# Mutating a nanobody against a bacterial DUF427 protein

The surface this nanobody covers on its target, a bacterial DUF427 domain-containing protein, combines helical turns, strands and loops. It presents tryptophan and proline rings alongside acidic side chains and exposed backbone. All structures and binding outcomes described here come from computation, with no measurements behind them.

Target sequence: MRATFNGQTLAESDATVVVEGNHYFPPESVDWELLEATDTHTTCPWKGVASYWSVADAGPEAKDVAWAYPDPKDAAKEITNHVAFWRGVVVEP

Starting nanobody: QVQLVESGGGSVQAGGSLRLSCAASGYTSRINILGWFRQAPGKEREGVAALSTKDGSTYYADSVKGRFTVSLDNAKNTVYLQMNSLKPEDTALYYCAALLAAYFSGIKAESFLYWGQGTQVTVSA

Computed backbone of the complex, before any changes:
Amino acid sequence: MRATFNGQTLAESDATVVVEGNHYFPPESVDWELLEATDTHTTCPWKGVASYWSVADAGPEAKDVAWAYPDPKDAAKEITNHVAFWRGVVVEP
Amino acid sequence: QVQLVESGGGSVQAGGSLRLSCAASGYTSRINILGWFRQAPGKEREGVAALSTKDGSTYYADSVKGRFTVSLDNAKNTVYLQMNSLKPEDTALYYCAALLAAYFSGIKAESFLYWGQGTQVTVSA
């Protein structure tokens, strides 16, 4: 499984966890140098609080395109710090 | 990658002081929280103190409030833990850790992605 933005690989792993149709990439498979944390956060009733990242220096279409749960609720512990992507990020085998 | 190297551990008598240092290298601009954890023999690793690299906010465990101070030298990418009024129960292996998320609700080890190897602190009665 590979996550790309404008042809740039953000994450690649064969060990993603699928939750609610999203591929969650192990934190060690993520290129964190390409991601800039934002103040955006959302709350899922059973996963907990999601934190967000943008692709660094890539304009407004790259804002908040990645999320993870650094401190998930018990039901989502298996995806702790695993990163999912949306919007302009292509996620494909 | 980010690498963290702790130093400044050692042996002191109760009531003494130590200052721990953690030098961060690699892609340090992505770090939003630097924290100190400790693990005593036979116990779980626990959060001690943390500092936001963005706004300077600090967090302390109740057991160390008023005795320990966390601080950051941005020019050296180094976080410090000043430990005063040390007690035998402060004896532990002390770890530096880094968290990359900008939002953070508590000092939990599982949230932190990068870890140092630890530095031993021993406080004798």

Residues are numbered sequentially along each chain, without an antibody numbering scheme. The nanobody's CDR3 makes most of the contacts, reaching from target W32 and W53 to the loops carrying H41's neighbours, D71 and N81. In CDR1, Y27 and R30 meet target E33. Each variant adds one mutation to the baseline, the best design so far.

## Y103G

Nanobody Y103 rests against target H41 and V49. Replacing it with glycine is predicted to be tolerated, with about the same binding, and the baseline stays. G103 only grazes H41, and nanobody S105 loses its hydrogen bond to target D71. New contacts may compensate: the backbone of nanobody A102 bonds to H41, and F104 meets target P70.

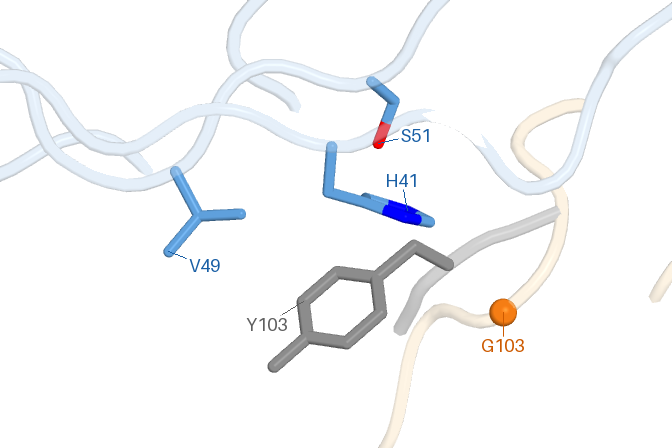
Y103G beside target H41, V49 and S51, with the old side chain gray, the new residue orange and target residues blue. Only one of the repeated predictions is pictured each time, with dashes for its possible hydrogen bonds; some don't hold up in repeat predictions, and the text doesn't count them.

## A101Q

The methyl group of nanobody A101 sits against target W53. With glutamine here, predicted affinity decreases sharply. No reliable binding pose emerges, suggesting that the space beside the tryptophan cannot take a longer, polar side chain.

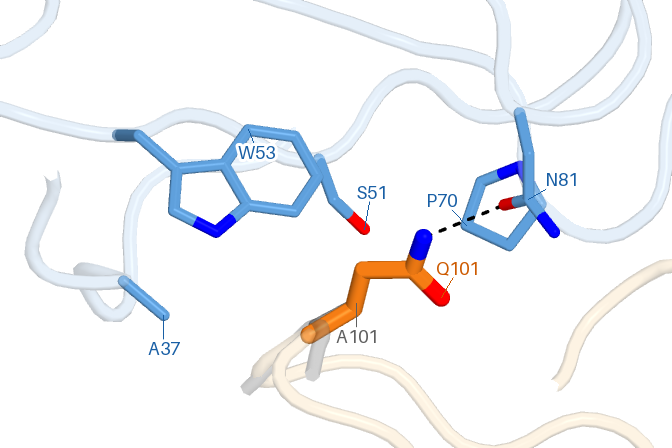
A101Q among target A37, S51, W53, P70 and N81.

## L100R

Nanobody L100 leans on the ring of target W32. Arginine is expected to hurt binding severely. R100 still meets W32 and gains a backbone hydrogen bond to target W53, while nanobody K54 bonds to the backbone of target A37. However, the S105–D71 and E110–N81 hydrogen bonds and the L113–W32 contact disappear (nanobody residues first). Accommodating the long, charged side chain probably disturbs the rest of CDR3.

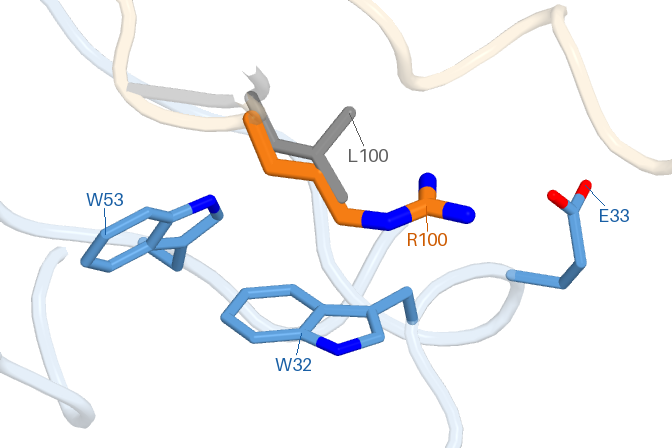
L100R near target W32, E33 and W53.

## K108V

Nanobody K108 lies against target D71 and forms a salt bridge with it. The valine variant is expected to be a stronger binder and becomes the baseline. V108 keeps the contact without the charge pairing. An exposed salt bridge may be worth little, and a compact side chain could cover the same spot with less flexibility to lose.

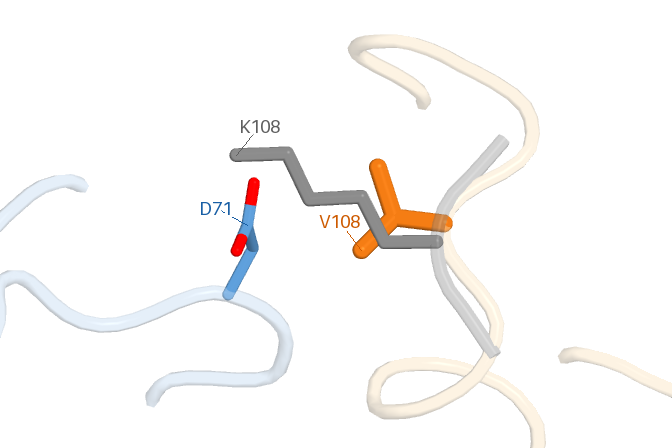
K108V next to target D71.

## L100Y

This variant puts tyrosine in place of the nanobody leucine that contacts target W32. The mutation is predicted to be highly damaging, and the complex cannot be modelled with confidence. A rigid ring tipped with a hydroxyl may be too long and too polar for the site.

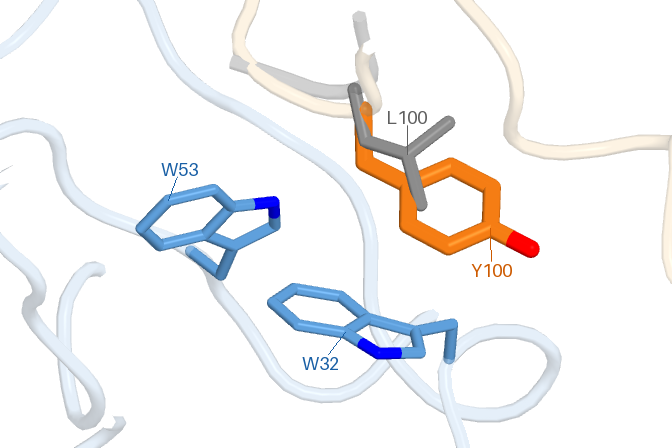
L100Y with target W32 and W53.

## L113I

Nanobody L113 nestles among target P27, W32 and N81. Its isomer, isoleucine, is predicted to diminish binding greatly. I113 retains W32 and N81 but loses P27. Both residues are hydrophobic, so shape is the likely issue: isoleucine branches closer to the backbone and seems to fill this space less well.

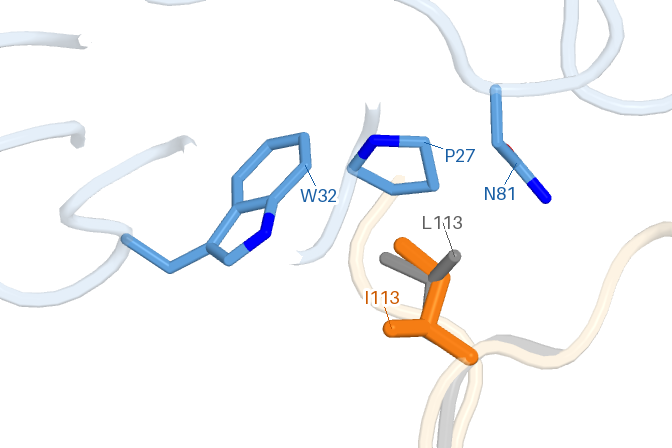
L113I amid target P27, W32 and N81.

## I107L

Nanobody I107, in CDR3, has no consistent contact with the target. Predicted affinity increases with leucine, and the mutation joins K108V in the baseline. L107 makes no lasting contact either, so the interface does not explain the gain. An effect on the loop's own conformation is possible.

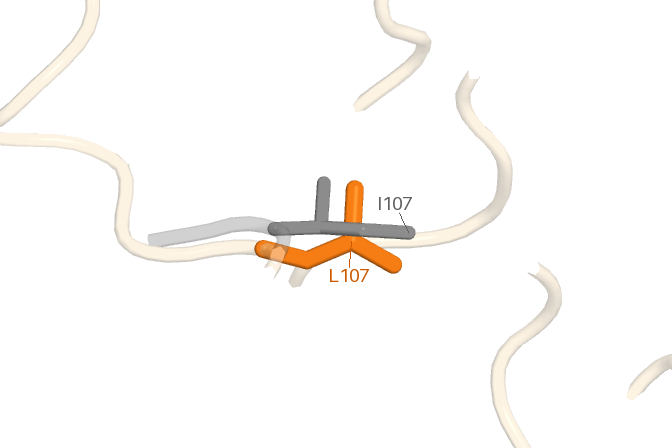
I107L, with no target residue near enough to draw.

## V108M

In the baseline, nanobody V108 sits against target D71. Methionine is expected to hurt, so valine stays. Although longer, M108 only brushes D71. Like the original lysine, it is flexible, and it may hold its place less readily than valine.

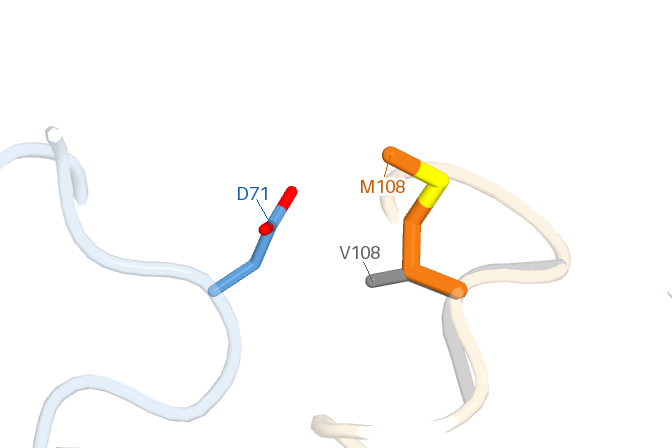
V108M beside target D71.

## L113T

Threonine replaces the nanobody leucine lodged between target P27, W32 and N81. This variant is expected to be a much weaker binder. It yields no dependable pose, plausibly because threonine shares isoleucine's early branch while offering less nonpolar surface to the target's rings.

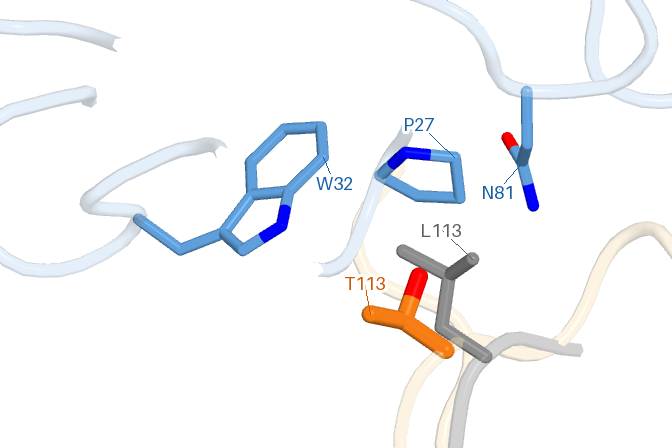
L113T with target P27, W32 and N81.

## Y114F

Nanobody Y114 makes only glancing contact with target W32. Removing its hydroxyl by mutation to phenylalanine is predicted to boost binding, and the baseline now carries K108V+I107L+Y114F. F114 has no persistent target contact, which leaves the improvement unexplained by the interface.

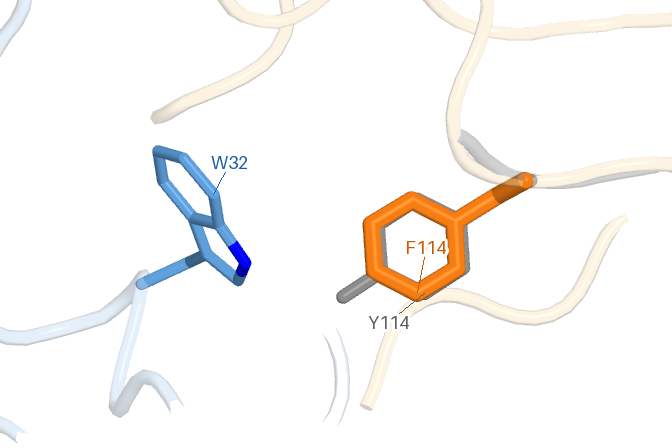
Y114F near target W32.

## L100D

Aspartate takes the place of nanobody L100, which contacts target W32. Predicted affinity decreases steeply, and no trustworthy pose is found. A short, charged side chain probably covers the tryptophan poorly, and the nearby acidic target E33 could add repulsion.

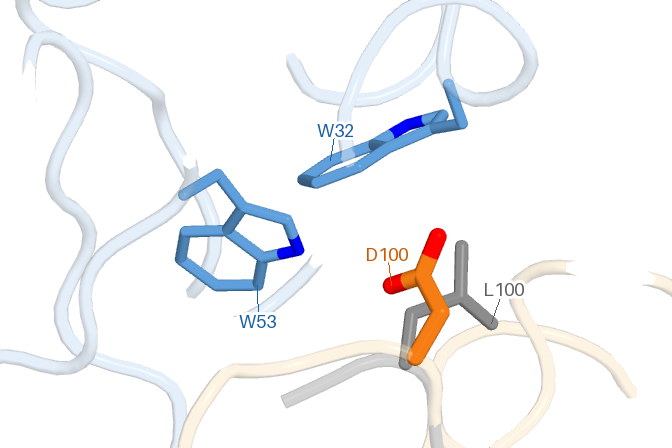
L100D laid onto the earlier design's pose, with target W32 and W53.

## Y103I

Nanobody Y103, still resting on target H41 and V49, becomes isoleucine. The mutation is predicted to be very damaging. I103 keeps H41 and loses V49, but that loss alone is a poor explanation, since the tolerated glycine also gives up V49. Perhaps glycine lets the loop adjust, whereas branched isoleucine restricts it without matching tyrosine's reach.

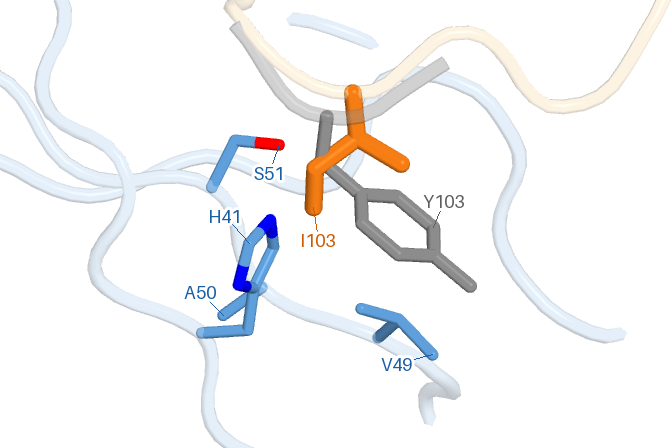
Y103I alongside target H41, V49, A50 and S51.

## S105H

The nanobody's S105 forms a hydrogen bond with target D71. Histidine is predicted to diminish binding. H105 lies against target V49 and D71, but the hydrogen bond is gone. The added ring contact apparently does not make up for a small hydroxyl well placed beside the aspartate.

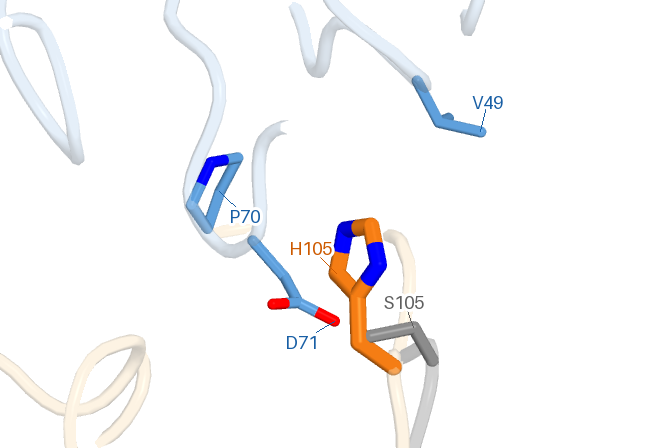
S105H near target V49, P70 and D71.

## L100F

Here phenylalanine replaces nanobody L100 against target W32. The variant is expected to be a weaker binder, though the drop is less severe than with arginine, tyrosine or aspartate. F100 keeps W32 and, like arginine, adds a backbone hydrogen bond to target W53. Staying nonpolar likely limits the harm, while leucine's shape still seems to fit better.

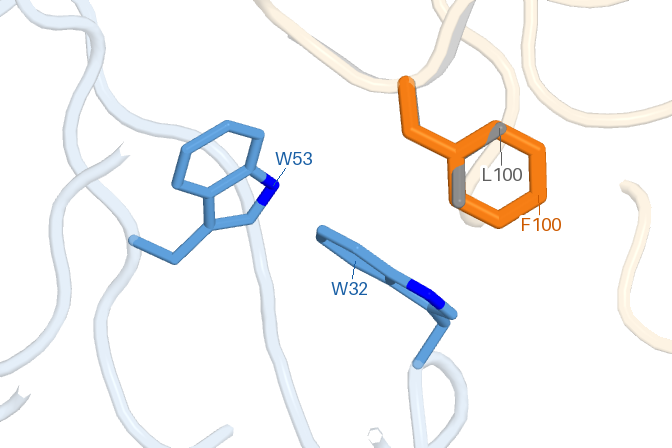
L100F beside target W32 and W53.

## L113N

Nanobody L113, in contact with target P27, W32 and N81, becomes asparagine. This is expected to hurt badly, and the model settles on no convincing pose. Asparagine branches at the same point as leucine but is polar. Together with isoleucine and threonine, it suggests that the site needs both leucine's shape and its hydrophobicity.

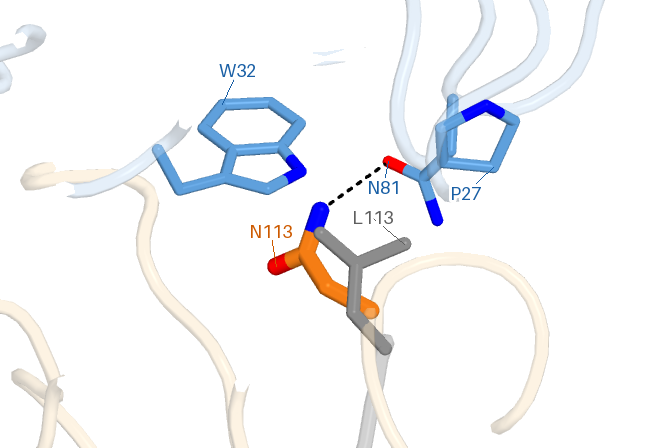
L113N among target P27, W32 and N81.

## N32D

Nanobody N32, in CDR1, just skims target A37. With aspartate, predicted affinity decreases markedly, and the pose becomes uncertain. So light a contact does not account for the loss. The new negative charge may be unwelcome near a target strand flanked by E36 and D39, or it may unsettle the nanobody's own loops.

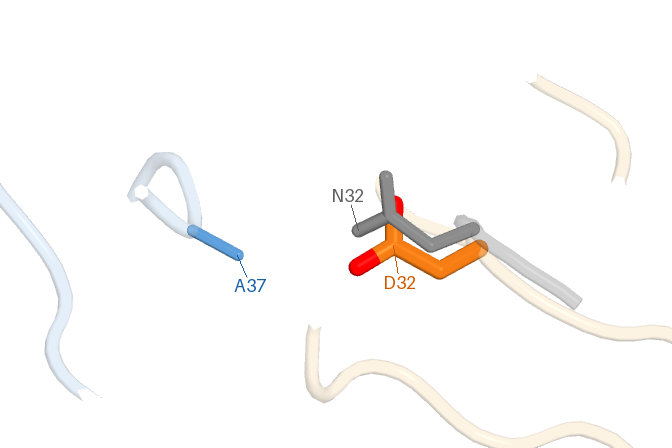
N32D next to target A37.

## S111Q

Nanobody S111 touches target P70 and hydrogen-bonds to its backbone, while its own backbone bonds to target N81. Glutamine is predicted to diminish binding substantially. Q111 lies against P70 and D71, but both hydrogen bonds vanish, as does the packing of nanobody R30 against target E33. The longer side chain probably prevents the close approach that serine allows.

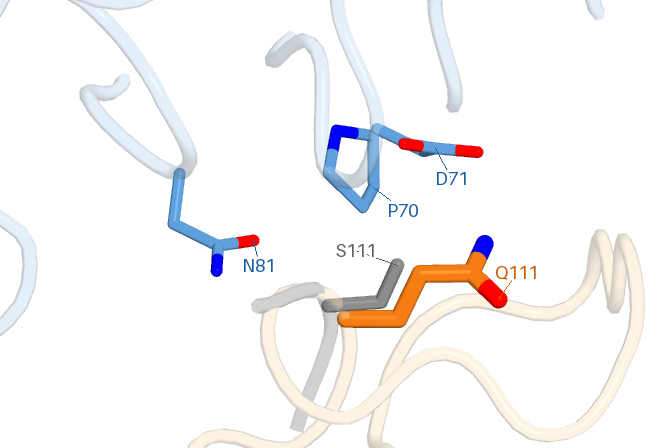
S111Q with target P70, D71 and N81.

## The resulting design

The best design is I107L+K108V+Y114F. It is expected to be a much stronger binder than the starting nanobody, and its interface is modelled with confidence. The main starting contacts largely persist, and nanobody Y27 now reaches target W32 as well as E33.

Final nanobody: QVQLVESGGGSVQAGGSLRLSCAASGYTSRINILGWFRQAPGKEREGVAALSTKDGSTYYADSVKGRFTVSLDNAKNTVYLQMNSLKPEDTALYYCAALLAAYFSGLVAESFLFWGQGTQVTVSA

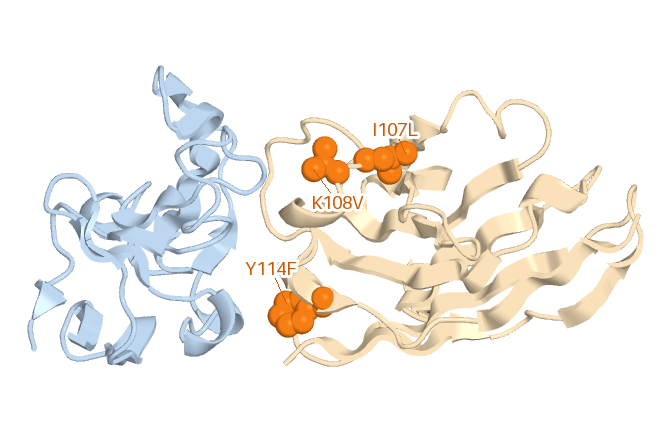
The final complex, with the target pale blue, the nanobody pale orange and the side chains that differ from the start as orange spheres.

## What this target wants

The predictions favor closely fitted nonpolar side chains on the target's rings: leucine at nanobody position 100 against W32, leucine at 113 against P27, W32 and N81, and a small alanine at 101 against W53. They also favor serines at 105 and 111, which hydrogen-bond to target D71 and the P70 backbone. The nanobody backbone at 110 and 111 bonds to target N81, and R30 bonds to the backbone of target E33 and L35, although E110 and R30 are untested by mutation.

Tyrosine suits nanobody position 103 beside target H41 and V49, with glycine a tolerated alternative. At 108, compact valine is preferred to lysine or methionine. Leucine at 107 and phenylalanine at 114 are predicted to be advantageous without steady target contact.

The predictions argue against charged or aromatic residues at nanobody position 100, isoleucine or polar residues at 113, bulkier side chains at 101, 105 and 111, isoleucine at 103, and aspartate at 32. On this surface, an added contact is not expected to help if it costs the existing fit.